# Side-chain swaps in a nanobody against a DUF5069 protein

The nanobody covered a helical surface near the C-terminus of the target, a DUF5069 domain-containing protein from a Verrucomicrobiota bacterium, possibly represented here by just one domain. Aliphatic and aromatic side chains lay exposed there, with charged residues alongside. All structures were modelled, and every outcome reflects how a structure prediction rated the interface, with nothing measured.

Target sequence: MSNEKVLALAPNLTRCAPRSVRSPLGPYGAIAARALDKCRAEIAGCAGPYHYNCPLDRAFFNFTKIDAAEFKTFVATGANDQEVADWAANKSRVRDARLILLWNLRFRFHPINLILEFDDWLHVRRNGRKARDRAERQI

Starting nanobody: DVQLQESGGGLVQAGGSLRLSCAASGSSLDTYVAGWWRQAPGKEREFVARIAFGDLTALADSVKGRFTISIDSAENTLALQMNRLKPEDTAVYYCFAFRGRDYWGQGTQVTVSS

Here is the predicted structure of the unmutated complex.
């Protein structure tokens, strides 16, 4: 039951990219939505080259003081984005809206985003086009 | 927008070396992911190497240990040093830059004879 919910929500990261670093999840304007995509894909067995709890994801977990394994346990229940966002906001040791805004700005404008955008583009170009070409051929 | 012009292609015997160069104009390569792709006859274009921020490199497994990518920020040029070349390295090599979208040079032919 909960495993089926995660499977329905998980992106197939063998052929597509996770949400960008700048994608929002609740009050978090950086990283968290991307980490959630990778978390779901890892649980579903379709993470491709992406690794949950990478150094970038740890920027979010270190900021909030949320344990990455506990986050994964909650995501495994099949929680949707809103439920995960609410859970993370409640678990976080950091609740000051000004601190969250500053953290968001730091990572929305972080230079690493260029490399990640390229790596995502490369991944999709090499894998997504082939999968889409097969699907369109059968349609 | 950036415009890219490759040079340095040619014919070389297996085991030899070549250095490809790419001159960029219109924008500084330092603000892009810069790199190289190649296309062998009858094959799809494939990733070879990229560099960002002057030193953050990634290379395809097939060329690791043999190829080196570098950027000269002052001259706004990208280089690919290719050592211990093999016949399977024969391809048209394309200079590449990425920031929001992809930009490509015209390509330069590298031919490695056995």
């Amino acid at each position: 039951m909960s495993n089926e919910k995660v499977l329905a929500l998980a992106p197939n990261l063998t052929r597509c990219a996770p949400r960008s670093v700048r994608s929002p999840l609740g009050p978090y304007g950086a990283i968290a939505a991307r980490a959630l995509d990778k978390c779901r894909a890892e649980i579903a067995g379709c993470a491709g080259p992406y690794h949950y709890n990478c150094p970038l994801d740890r920027a979010f977990f270190n900021f909030t003081k949320i344990d990455a394994a506990e986050f994964k346990t909650f995501v495994a229940t099949g929680a949707n984005d809103q439920e995960v966002a609410d859970w993370a906001a409640n678990k976080s040791r950091v609740r000051d809206a000004r601190l969250i805004l500053l953290w968001n700005l730091r990572f929305r404008f972080h230079p690493i985003n260029l490399i990640l955008e390229f790596d995502d583009w490369l991944h999709v170009r090499r894998n997504g086009r082939k999968a889409r070409d097969r699907a369109e051929r059968q349609i | 927008d950036v415009q890219l012009q490759e040079s340095g292609g040619g014919l070389v015997q297996a085991g030899g070396s070549l250095r490809l160069s790419c001159a960029a104009s219109g924008s500084s390569l330092d603000t892009y992911v810069a790199g190289w792709w190649r296309q062998a006859p009858g094959k799809e274009r494939e990733f070879v190497a990229r560099i960002a921020f002057g030193d953050l490199t990634a290379l395809a497994d097939s060329v690791k240990g043999r190829f080196t990518i570098s950027i000269d920020s002052a001259e706004n040029t990208l280089a690919l040093q290719m050592n211990r070349l093999k016949p399977e390295d024969t391809a048209v090599y394309y200079c590449f830059a990425f920031r929001g979208r992809d930009y490509w040079g015209q390509g330069t032919q590298v031919t490695v004879s056995s």

Numbering is sequential along each chain, with no antibody scheme applied. Below, residues numbered 111 and up are the target's, and lower numbers are the binder's.

The binder's CDR1 and CDR2 rested on target Pro111, Leu114, Ile115 and Phe118, with Arg50 forming a salt bridge to Asp119. CDR3 covered Leu114, Glu117, Phe118 and Trp121, while framework Trp37 and Phe47 extended the footprint to Leu122 and Arg125. Each trial was built on and compared with the current lead, initially the starting design.

## Trial 1: Y32S and L56F

With Y32S and L56F, the nanobody was far less likely to bind, by the model. Tyr32 in CDR1 had only grazed target Leu114, while Leu56 in CDR2 had rested on Ile115. The variant could not be placed reliably. A rigid ring may have fitted poorly beside Ile115, though the swaps were not tested separately.

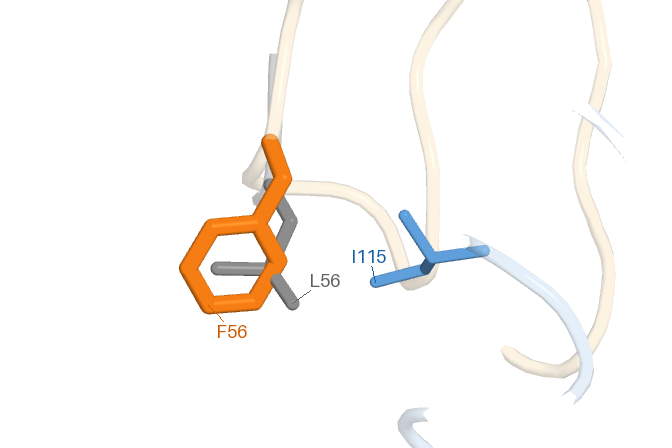
L56F beside target Ile115, with the old side chain gray, the new one orange and target residues blue. Only one of the repeated predictions is pictured each time, with dashes for its possible hydrogen bonds; some don't hold up in repeat predictions, and the text doesn't count them.

## Trial 2: Y32E, V33F and A52I

Y32E, V33F and A52I came out far behind in the prediction, without a dependable pose. Val33 had sat against target Leu114 and Phe118, and Ala52 against Ile115. Enlarging both small residues could have held the loops off the helix, while Glu32 added a charge near hydrophobic Leu114.

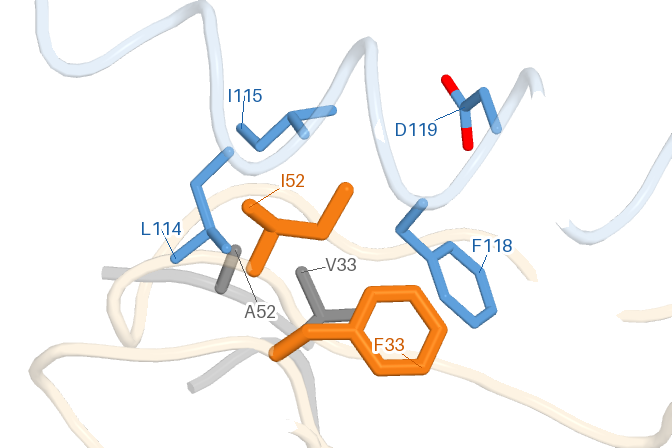
V33F and A52I laid onto the earlier pose, with target Leu114, Ile115, Phe118 and Asp119.

## Trial 3: F53Y and F96Y

The predicted effect of F53Y and F96Y was neutral. Tyr53 in CDR2 kept the old ring's contacts with target Pro111, Leu114 and Ile115 and added a hydrogen bond to the Pro111 backbone. Tyr96 in CDR3 reached Trp121 as well as Phe118, but Leu56 left Ile115. The gains and the loss may have cancelled.

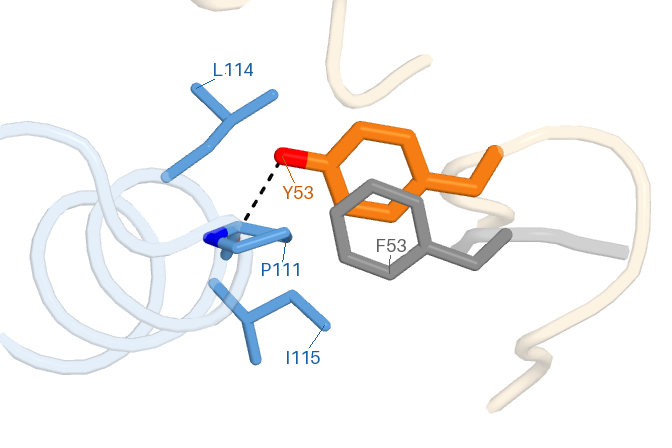
F53Y with target Pro111, Leu114 and Ile115.

## Trial 4: Y32N and F96M

Y32N with F96M left the modelled interaction about as strong as before. Asn32 brushed target Leu114 as lightly as tyrosine had, and flexible Met96 held Phe118 while extending to Trp121. Neither position seemed to require an aromatic ring.

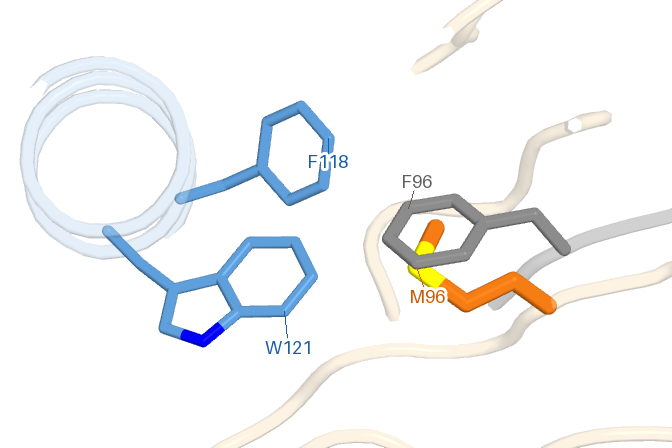
F96M with target Phe118 and Trp121.

## Trial 5: V33I, R50S and F98P

The modelled interaction became much weaker with V33I, R50S and F98P, and no clear pose emerged. Ile33 added bulk facing target Leu114 and Phe118. Serine was too short to replace Arg50 against Phe118 and Asp119. Proline removed the Phe98 ring from Glu117, Phe118 and Trp121 and constrained the CDR3 backbone. Either loss could have been costly.

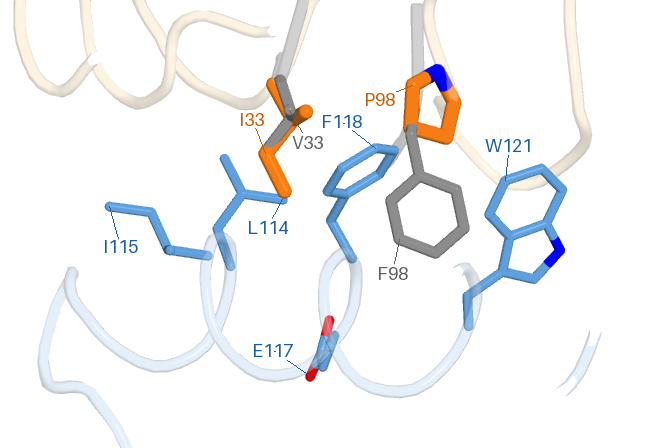
F98P and V33I laid onto the earlier pose, with target Leu114, Ile115, Glu117, Phe118 and Trp121.

## Trial 6: V33T and F53L

V33T and F53L came out behind in the prediction. Thr33 stayed on target Phe118 but traded its packing against Leu114 for a hydrogen bond to that residue's backbone. Leu53 kept Pro111 and Ile115 and also lost Leu114. A new salt bridge from framework Glu44 to target Arg129 apparently did not make up for the thinner hydrophobic cover.

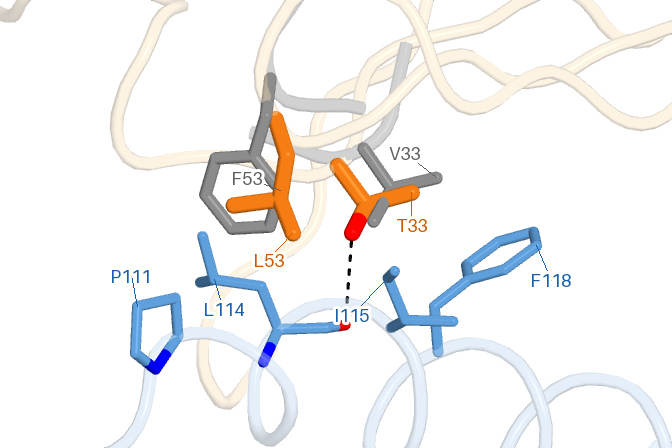
F53L and V33T with target Pro111, Leu114, Ile115 and Phe118.

## Trial 7: V33I and F53L

With V33I and F53L, the design was about as likely to bind as the current lead, by the model. Leu53 again missed target Leu114, but Ile33 covered Leu114, Ile115 and Phe118. Elsewhere, Phe47 left Leu122, Leu56 left Ile115, and the Arg50 salt bridge to Asp119 opened. Only position 33 differed from trial 6, so isoleucine suited it better than threonine, probably because its neighbours were nonpolar.

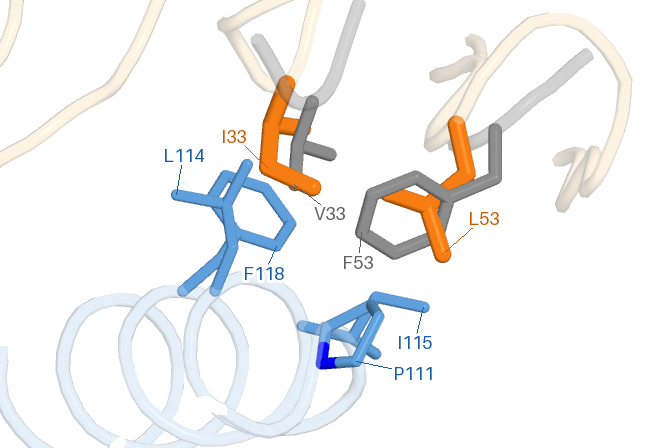
V33I and F53L with target Pro111, Leu114, Ile115 and Phe118.

## Trial 8: F53W and A58G

F53W and A58G finished level with the current lead in the prediction. Trp53 hydrogen-bonded to the target's Pro111 backbone and lay against Pro111 and Leu114, but gave up Ile115. CDR2 position 58 made no lasting contact either way. The Arg50 bridge to Asp119 again disappeared with no net penalty, suggesting that it was not essential.

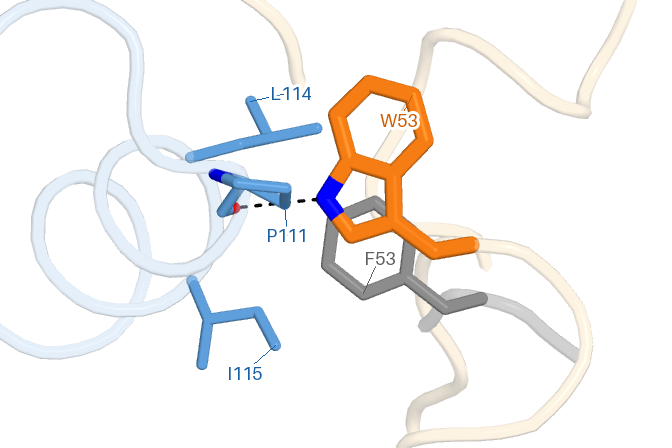
F53W with target Pro111 and Leu114.

## Trial 9: V33G, F96I and D102G

The predicted effect of V33G, F96I and D102G was strongly negative, and the pose became uncertain. The glycines removed the side chains that had met target Leu114 and Phe118 (Val33) and Trp121 (Asp102), and may have loosened both loops. Isoleucine also put a branch close to the backbone where Phe96 had met Phe118.

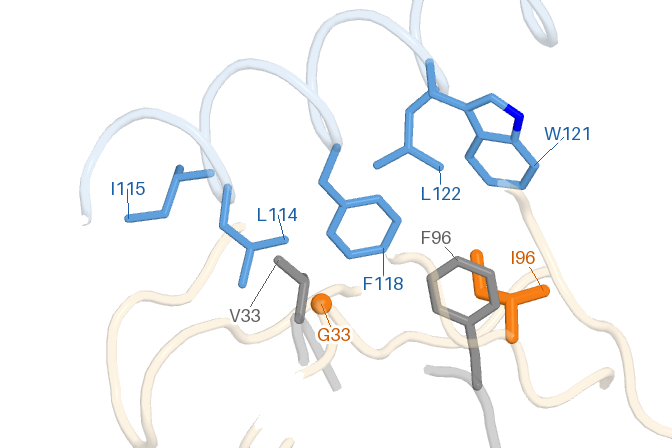
V33G and F96I with target Leu114, Ile115, Phe118, Trp121 and Leu122.

## Trial 10: F96Y and F98W

F96Y with F98W weakened the modelled interaction. Tyr96 touched only target Phe118 this time. Trp98 kept Glu117, Phe118 and Trp121 and added Leu114, and Glu44 paired with Arg129. These added contacts did not explain the decline. Since F96Y had been tolerated in trial 3, the larger ring at 98 was the likelier cause, alone or together with Tyr96.

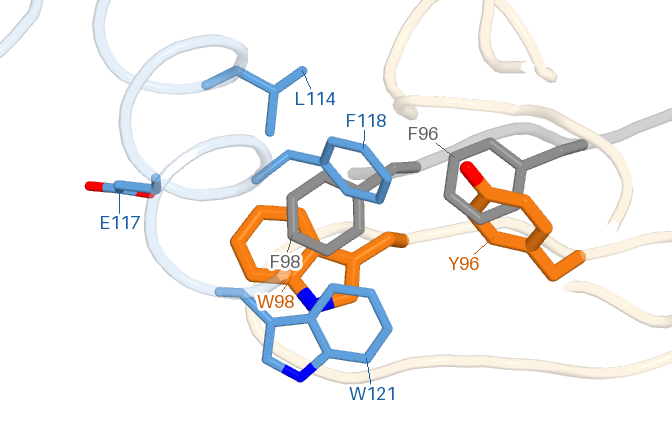
F98W and F96Y with target Leu114, Glu117, Phe118 and Trp121.

## Trial 11: F96L and D102E

F96L and D102E came out ahead in the prediction, and this variant became the current lead. Leu96 met both target Phe118 and Trp121, Glu102 stayed on Trp121, and the salt bridge between Glu44 and Arg129 appeared. Leucine may have nestled better between the target's rings, or the longer glutamate may have lain better along the tryptophan. Similar contacts had appeared earlier without a gain, so the cause remained open.

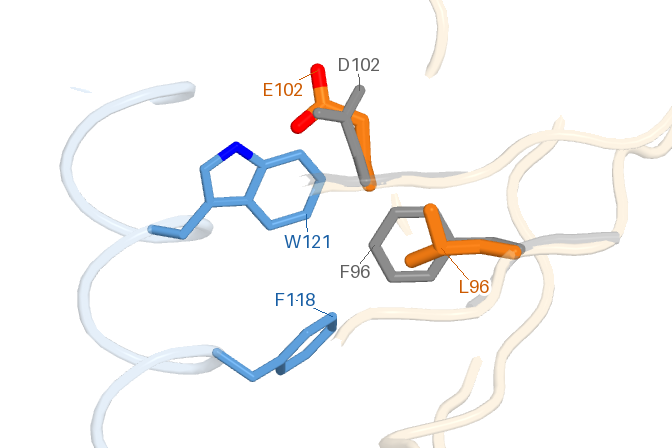
F96L and D102E with target Phe118 and Trp121, the old binder laid onto the new pose.

## Trial 12: A34V, T57I and R99F

A34V, T57I and R99F made the design much less likely to bind, by the model. Positions 34 and 57 had no regular target contact before or after, and Phe99 touched Leu114 as Arg99 had, so the contacts offered no explanation. The new hydrophobic side chains may have disturbed the binder's own loops, or the lost charge may have mattered.

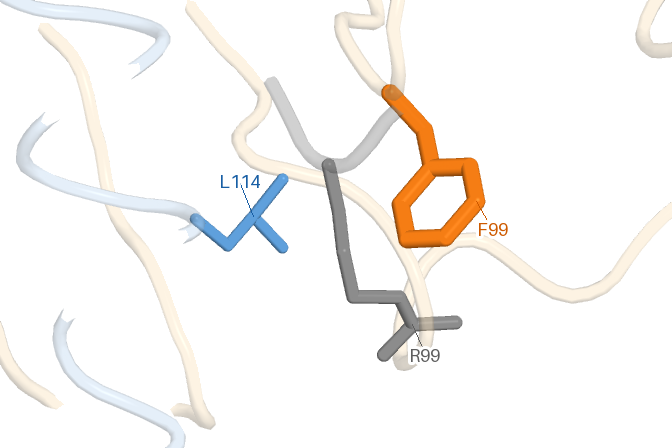
R99F beside target Leu114.

## Trial 13: L96A, F98M and E102L

With L96A, F98M and E102L, the modelled interaction was far weaker and had no settled pose. All three original residues had touched target Trp121, and Leu96 and Phe98 had also met Phe118. Shortening one, removing another's ring and neutralising the third probably undid CDR3's fit around these aromatics.

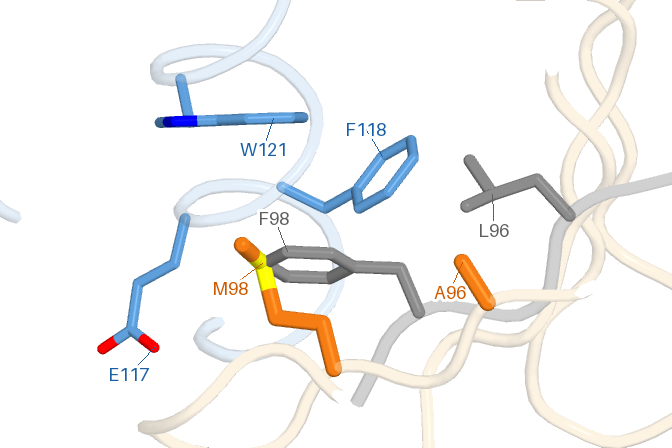
F98M and L96A with target Glu117, Phe118 and Trp121.

## Trial 14: R50Y, A52V and L96N

R50Y, A52V and L96N fell far behind in the prediction, leaving no trustworthy pose. Tyrosine could not reproduce Arg50's charge pairing with target Asp119, valine added bulk where Ala52 had met Ile115, and asparagine put a polar amide beside Phe118 and Trp121. Any of these could have contributed.

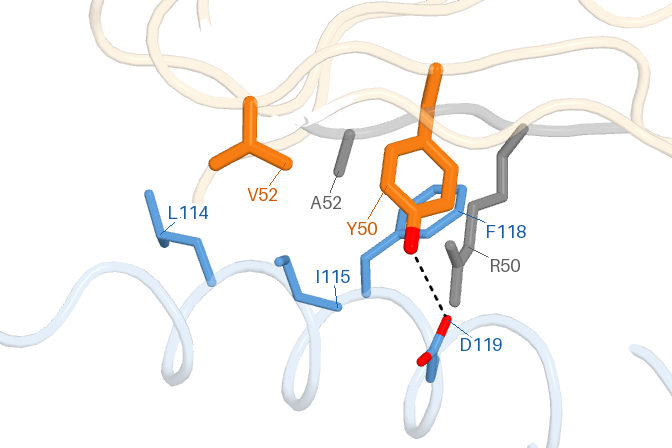
R50Y and A52V with target Leu114, Ile115, Phe118 and Asp119.

## Trial 15: A58G and R99I

For A58G and R99I, the predicted effect was sharply negative, and the binder could not be positioned with confidence. Ala58 had made no sustained contact, while Arg99 had rested on target Leu114. A58G had been tolerated in trial 8, which pointed toward position 99. As in trial 12, a hydrophobic residue had replaced a long, positive one there.

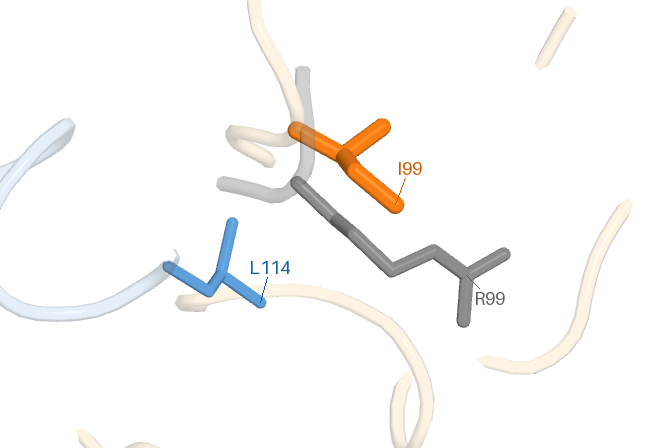
R99I beside target Leu114.

## Trial 16: F53Y, L56I and R99K

F53Y, L56I and R99K strengthened the modelled interaction, and all three were carried into the current lead. Tyr53 added its hydrogen bond to the target's Pro111 backbone while still covering Pro111, Leu114 and Ile115. Ile56 held Ile115, a contact Leu56 had lost in trial 3, and Lys99 stayed on Leu114 and remained positive. Gaining the bond while keeping the packing may have helped, but no swap could be credited alone.

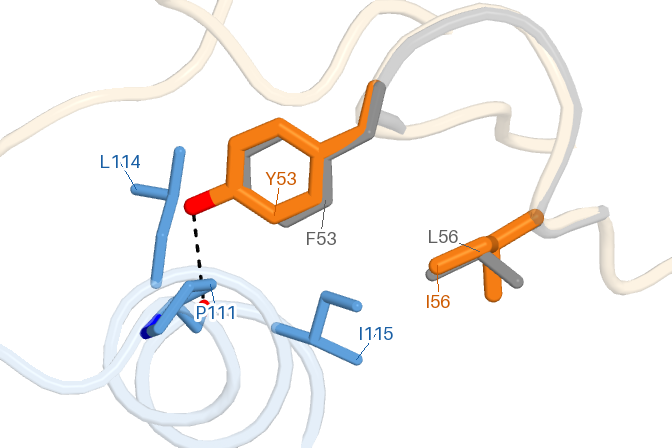
F53Y and L56I with target Pro111, Leu114 and Ile115, the old binder laid onto the new pose.

## Trial 17: R50Y and F98Y

With R50Y and F98Y, the nanobody was far less likely to bind, by the model. Tyr50 stayed on target Phe118 without the Asp119 salt bridge, and Tyr98 kept Glu117, Phe118 and Trp121. Framework Phe47, however, lost both Phe118 and Leu122. Since the bridge had opened harmlessly before, this wider loss of packing or the new hydroxyl at 98 may have mattered more.

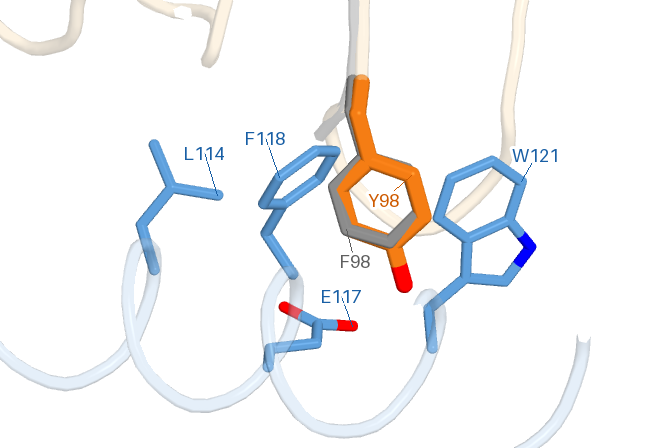
F98Y with target Leu114, Glu117, Phe118 and Trp121.

## The resulting design

The best design came from trial 16 and carried F53Y, L56I, F96L, R99K and D102E. It came out far ahead of the start in the prediction, with moderate confidence in its interface.

Final nanobody: DVQLQESGGGLVQAGGSLRLSCAASGSSLDTYVAGWWRQAPGKEREFVARIAYGDITALADSVKGRFTISIDSAENTLALQMNRLKPEDTAVYYCLAFKGREYWGQGTQVTVSS

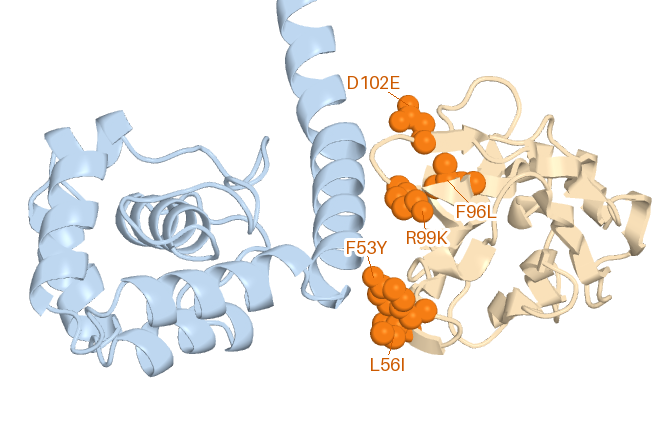
The final complex, with the target pale blue, the binder pale orange and the changed side chains as orange spheres.

## What the predictions favored on this surface

The predictions favored close hydrophobic cover of target Leu114, Ile115, Phe118 and Trp121. In CDR1 and CDR2, that meant valine or isoleucine at 33, alanine at 52, an aliphatic residue at 56, and a tyrosine at 53 that reached the Pro111 backbone. In CDR3, the preferred set was Leu96, Phe98 and Glu102 around Trp121, with lysine or arginine at 99 against Leu114. Arg50 appeared worth keeping even though its salt bridge came and went. Framework Trp37 and Phe47 completed the cover over Leu122 and were never swapped.

The predictions disfavored variants with glycine, threonine or phenylalanine at 33, extra bulk at 52, a ring at 56, a small, polar or beta-branched aliphatic residue at 96, a hydrophobic residue at 99, or any tested replacement of Arg50 or Phe98. These swaps all came in combinations, so individual blame remained tentative.

Charge at the edge was unresolved. The bridge from Glu44 to target Arg129 accompanied both gains and losses, and in the final model binder Glu44 and Arg45 lay near the like charges of target Asp133 and Arg125. Overall, the predictions favored conservative swaps that kept the hydrophobic centre covered.